The starting design was an antibody Fv directed at the small subunit of acetolactate synthase 2 from Kangiellaceae, or possibly one domain of it. Its VH loops lay mainly across the target's strands and adjoining loops, while VL rested against a helix and a neighbouring strand. All structures were predicted, and every effect on binding was computed from them rather than measured.

Target sequence: MSRTSNIKIIAKNSLGSLERILRLVRHRGFEVSYFEANSYDIEDGLAITMQVTGERQESNLFHQLYKLVDVIEVNLNSHQKVRSCLGND

Starting design: VH: EVQLVESGGGLVQPGKSLKLSCEASGFSIRHDNMHWVRQAPGRGLESVAYIRFIRGEKKYADAVKGRFTVSRDNAKNLLFLQMNILKSEDTAMYYCARLQPGRDYWGQGTMVTVSS VL: DIQMTQSPSSLPASLGDRVTINCQASQDIIIELNWYQQKPGKAPKLLIYYTEFLQDGVPSRFSGSGSGRDSSFTISSLESEDIGSYYCQQSYEKPPTFGPGTKLEIK

Numbering is sequential along each chain, and residues labelled VH or VL belong to the antibody. VH Phe53 and VH Ile54 covered a patch around the target's Ile10, flanked by salt bridges from VH Arg30 to Asp44 and from VH Arg52 to Glu73. CDR-H3 and CDR-L2 met at the target's Tyr66. Each mutant was made from the running best and compared with it.

The first mutant carried VL I31Y in CDR-L1, where the isoleucine had rested against Ser59 of the target helix. Predicted affinity increased, and this became the running best. The tyrosine kept the Ser59 contact and also reached Leu76, although VL Glu52 lost its hydrogen bond to Ser59. The longer side chain may have helped by spanning helix and strand.

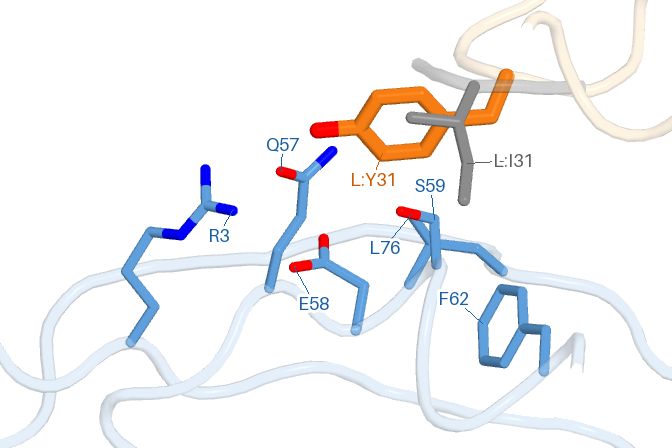
VL I31Y is shown near Ser59 and Leu76, with the old side chain in gray, the new one in orange and target residues in blue. Here and below, any dashes link polar atoms that lie close in one sampled model; a bond that most other predictions lack is treated as absent in the text.

VH R52Y replaced the CDR-H2 arginine that formed a salt bridge with the target's Glu73. The mutant was a poorer predicted binder. Tyrosine hydrogen-bonded to Glu73 and touched Ile10, and VL Lys94 took up a salt bridge with Glu73, while VH Asn33 lost its packing there. A neutral donor was apparently an incomplete substitute for a well-placed positive charge.

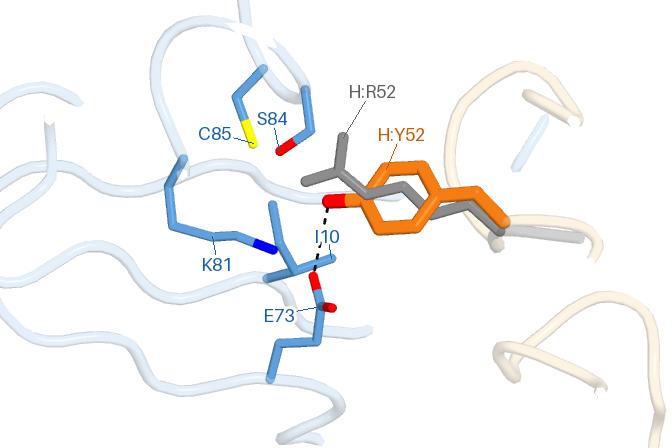
VH R52Y is shown near Ile10 and Glu73, with the old binder laid onto the new pose.

VL I30S and VL Y31L together altered the CDR-L1 residues that touched the target's Leu76 and, in the tyrosine's case, Ser59. Predicted binding was essentially unchanged, and the pair was not kept. The serine made no lasting contact, the leucine only grazed Ser59, and packing was lost at Glu73 and Tyr66. These losses did not explain the neutral result, but it suggested that the tyrosine was not indispensable.

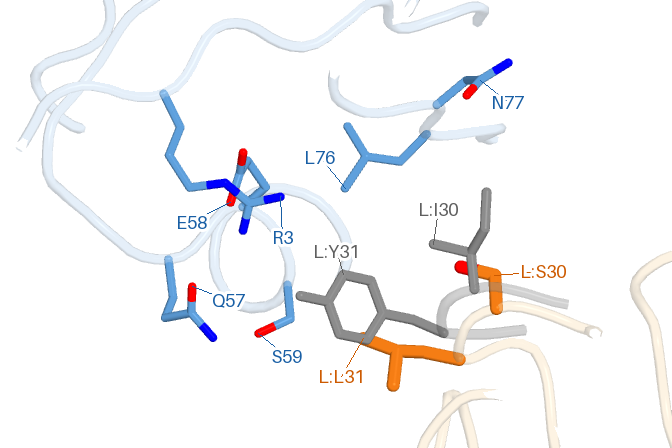
VL I30S and Y31L are shown with target residues including Ser59 and Leu76.

Another mutant combined VH F53I with VL Y49F. The CDR-H2 phenylalanine had lain against the target's Ile10, Ala11, Lys12, Glu43, Gly45 and Ile72, and the framework tyrosine had hydrogen-bonded to His63. Predicted affinity decreased sharply. Isoleucine only skimmed the patch, while VL Phe49 lay against His63 and Tyr66 without the hydroxyl needed for the bond. VH Gln100 and VL Tyr31 also lost some packing. Either replacement, or both, could have been responsible.

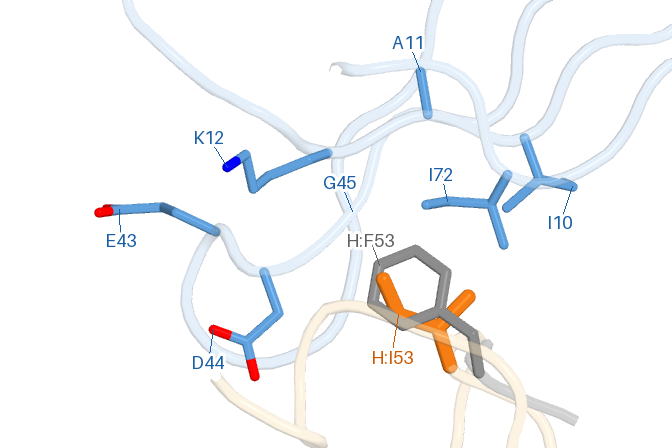
VH F53I is shown among Ile10, Ala11, Lys12, Gly45 and Ile72.

VH R52D put an aspartate in place of the arginine paired with the target's Glu73. This was predicted to weaken binding greatly. The complex could not be modelled reliably, so no new contacts could be assigned. A carboxylate facing Glu73 would plausibly turn attraction into repulsion, consistent with the milder penalty for neutral tyrosine.

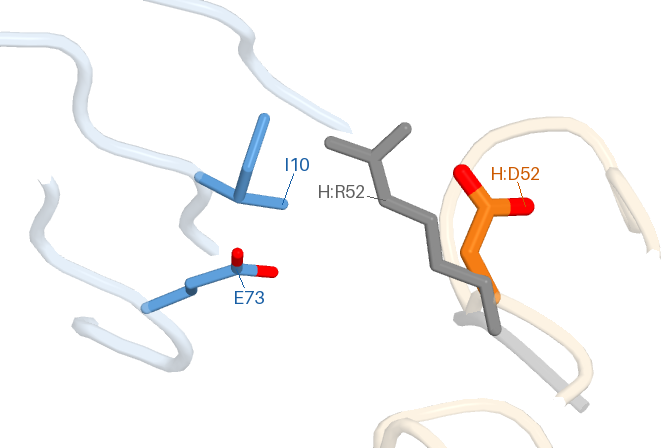
VH R52D is shown with the target's Ile10 and Glu73.

VH H31W and VH R55F replaced a histidine that touched the target's Lys12 and an arginine that lay against Tyr40, with a backbone hydrogen bond to Glu43. Predicted affinity stayed about level, so the running best stood. Tryptophan contacted Lys12 and Asp44, and phenylalanine contacted Tyr40 and Glu43, but the hydrogen bond disappeared, as did the contact of VH Phe53 with Glu43. Gains and losses may have cancelled.

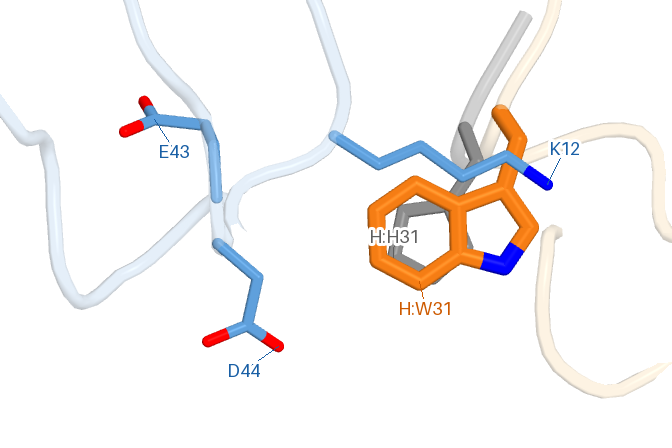
VH H31W is shown beside Lys12, Glu43 and Asp44.

VL Y31F was paired with VL F53L. The tyrosine had spanned the target's Ser59 and Leu76, and the CDR-L2 phenylalanine had covered Ser59, Asn60 and His63 on the helix. Predicted binding was reduced. VL Phe31 only brushed Leu76, and the leucine no longer reached Asn60, although VL Glu52 regained its bond to Ser59. Thinner coverage of the helix was a possible cause, but the two effects could not be separated.

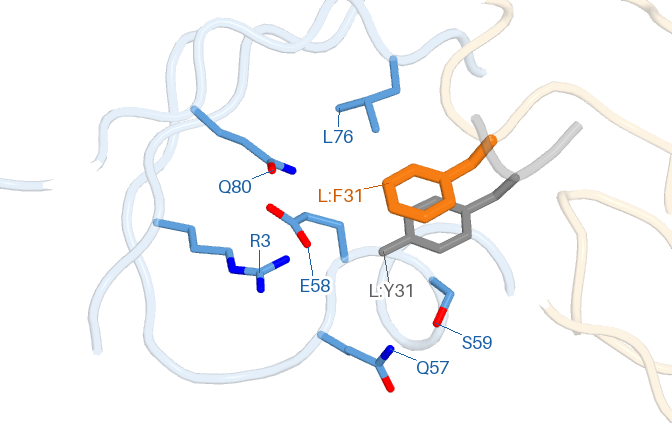
VL Y31F is shown with target residues including Glu58, Ser59 and Leu76.

VH N33Y enlarged a CDR-H1 asparagine that lay against the target's Glu73 and hydrogen-bonded to it. The result was a much poorer predicted binder, for which no dependable binding arrangement emerged. The site probably had room for a compact polar group but not for a phenol ring.

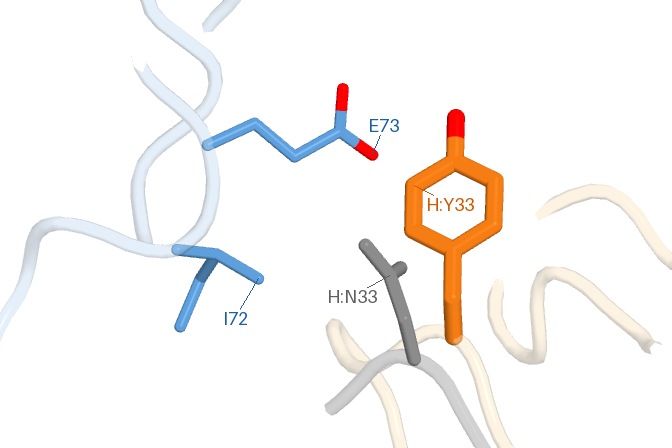
VH N33Y is shown near Ile72 and Glu73, with the variant laid onto the earlier design's pose.

In CDR-H3, VH P101D replaced a proline resting against the target's Tyr66. Predicted affinity decreased. The aspartate still touched Tyr66, and new hydrogen bonds ran from VH Tyr50 to Glu73 and from VH Arg103 to the Tyr66 backbone, while VH Gln100 lost its bond to the Ile72 backbone. Proline's rigidity and nonpolar ring may have suited this aromatic surface better than a charge did.

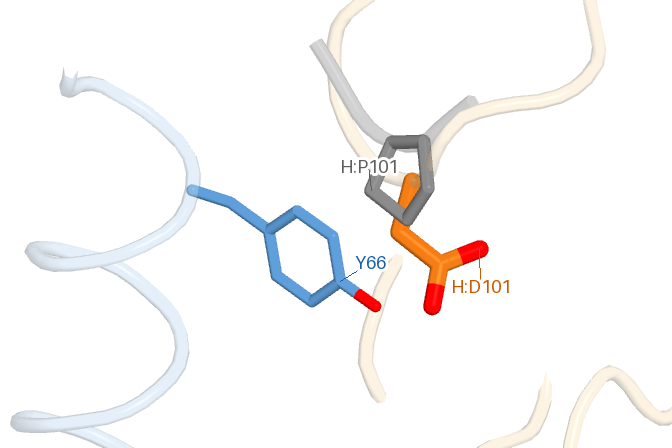
VH P101D is shown against the target's Tyr66.

VL F53I changed only the phenylalanine lying over the target's Ser59, Asn60 and His63. It was predicted to weaken binding. Isoleucine retained Ser59 and His63 but not Asn60, and Ser59 lost its contact with VL Tyr31 while gaining a hydrogen bond from VL Glu52. A branched aliphatic group probably fitted this helix face less well than a flat ring.

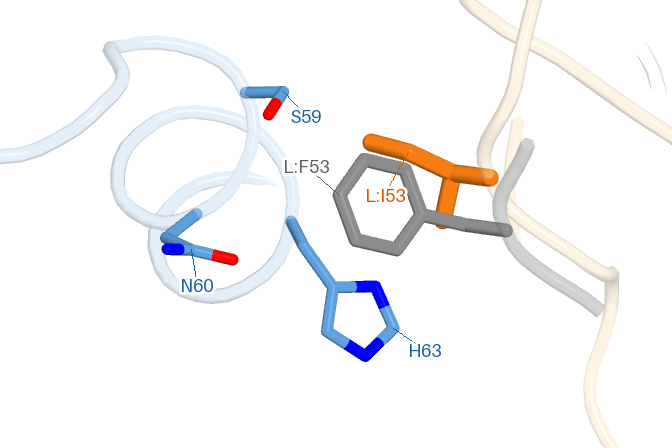
VL F53I is shown beside Ser59, Asn60 and His63.

VH D32N neutralised a CDR-H1 aspartate that made only glancing contact with the target's Ile72. Predicted binding was improved, and the replacement joined VL I31Y in the running best. The asparagine touched Ile72 just as lightly, and VH Gln100 lost its bond to that residue's backbone, so the contacts did not explain the gain. Removing a negative charge near a surface bearing Asp44 and Glu73 may have helped.

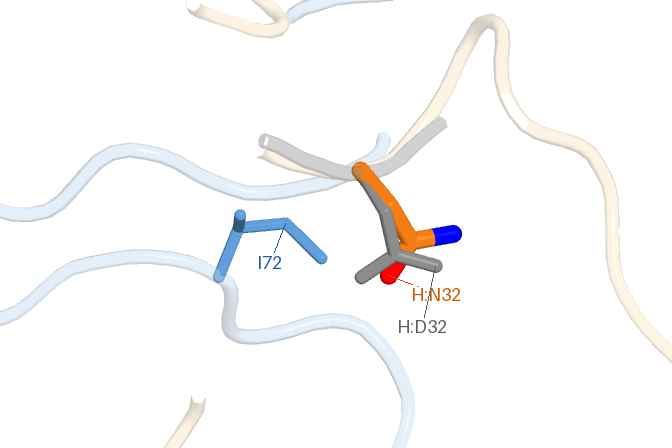
VH D32N is shown near the target's Ile72.

VH F53L replaced the phenylalanine seated among the target's Ile10, Ala11, Lys12, Glu43, Gly45 and Ile72. This mutant was a poorer predicted binder. Leucine had the same neighbours but reached them only marginally. Like isoleucine earlier, it seemed too small to fill the site, so hydrophobicity alone was apparently insufficient.

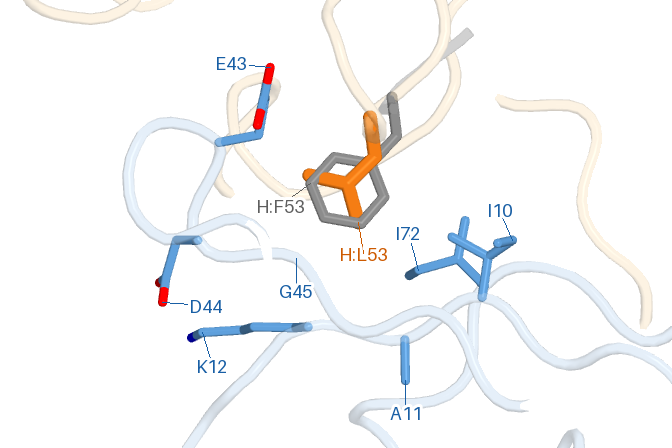
VH F53L is shown among Ile10, Ala11, Lys12, Glu43, Gly45 and Ile72.

VH Y50D altered a CDR-H2 tyrosine that just reached the target's Glu73. Predicted binding was about the same, and the replacement was not carried forward. The aspartate made no persistent contact, and VL Ile30 came away from Leu76. Unlike an aspartate at VH position 52, this one presumably sat too far from Glu73 to matter.

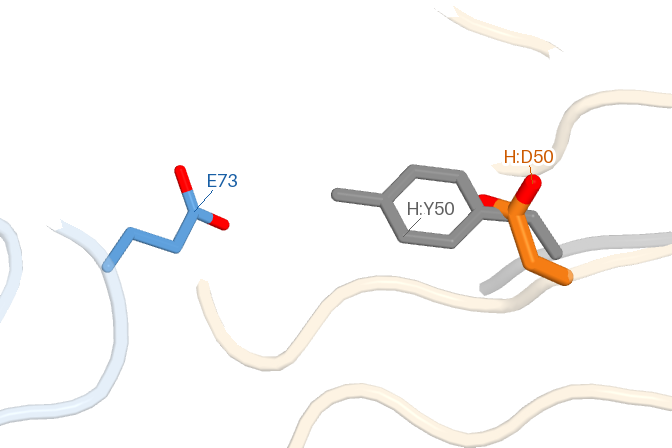
VH Y50D is shown with the target's Glu73.

VH R30N shortened the CDR-H1 arginine that formed a salt bridge with the target's Asp44 and a hydrogen bond to the Ile42 backbone. Predicted affinity decreased. The asparagine had no stable partner, although VH His31 gained a bond to the Glu43 backbone. This acidic loop appeared to reward arginine's reach and charge.

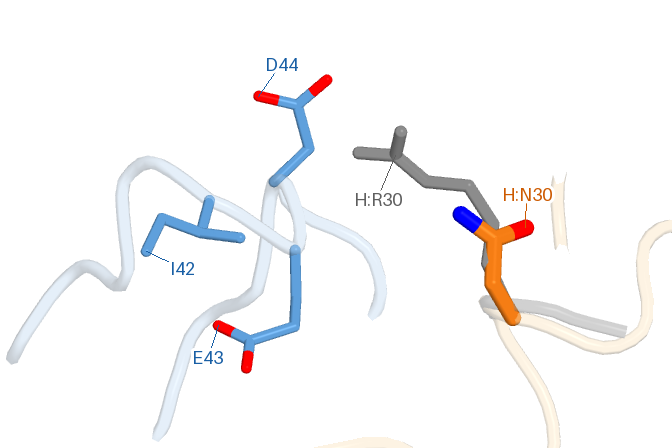
VH R30N is shown beside Ile42, Glu43 and Asp44.

VL F53Y added a hydroxyl to the ring over the target's Ser59, Asn60 and His63. There was no appreciable change in predicted affinity, and phenylalanine was retained. Tyrosine contacted Ser59 and His63 but, like leucine and isoleucine, missed Asn60. The aromatic ring therefore seemed more important than the Asn60 contact itself.

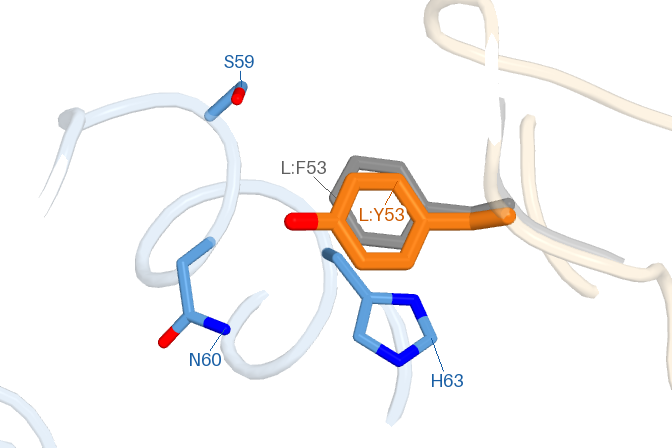
VL F53Y is shown beside Ser59, Asn60 and His63.

VH G102M and VL Y92R changed positions in CDR-H3 and CDR-L3 that had no consistent contact with the target. The pair was predicted to strengthen binding and entered the running best. Methionine lay against the target's Tyr66 and Lys67, and arginine hydrogen-bonded to the Leu76 backbone. Both extended the interface, though neither was tested alone.

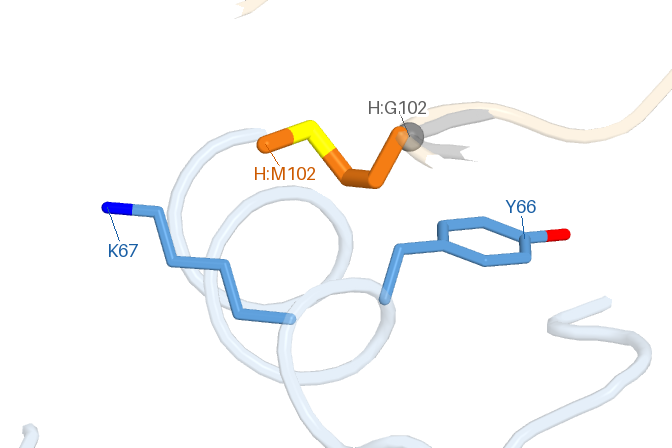
VH G102M is shown against the target's Tyr66 and Lys67.

That mutant was the best overall, combining VL I31Y, VH D32N, VH G102M and VL Y92R. It was a far better predicted binder than the starting design, and its interface was modelled with confidence. In this complex, VL Tyr31 lay against the target's Gln57, Glu58, Ser59 and Phe62 and hydrogen-bonded to Glu58, while VH Arg103 bonded to the backbone of Tyr66, Leu68 and Val71.

Final design: VH: EVQLVESGGGLVQPGKSLKLSCEASGFSIRHNNMHWVRQAPGRGLESVAYIRFIRGEKKYADAVKGRFTVSRDNAKNLLFLQMNILKSEDTAMYYCARLQPMRDYWGQGTMVTVSS VL: DIQMTQSPSSLPASLGDRVTINCQASQDIIYELNWYQQKPGKAPKLLIYYTEFLQDGVPSRFSGSGSGRDSSFTISSLESEDIGSYYCQQSREKPPTFGPGTKLEIK

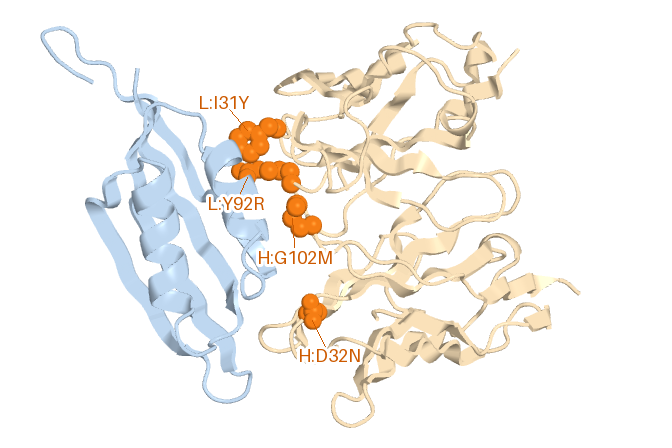
The whole final complex is shown with the target in pale blue, the binder in pale orange and the side chains that differ from the start as orange spheres.

Overall, the predictions favored arginines at VH 30 and VH 52 facing the target's Asp44 and Glu73, a compact polar residue at VH 33, and a neutral amide at VH 32. They favored phenylalanine at VH 53 for the patch around Ile10 and Ile72, an aromatic ring at VL 53 over Ser59 and His63, and proline at VH 101 against Tyr66. Support was less firm for tyrosine at VL 31, and methionine at VH 102 and arginine at VL 92 were supported only as a pair. The choices to avoid were an acid at VH 52 or VH 101, a bulky ring at VH 33, loss of either salt-bridging arginine, and smaller aliphatic side chains at position 53 of either chain.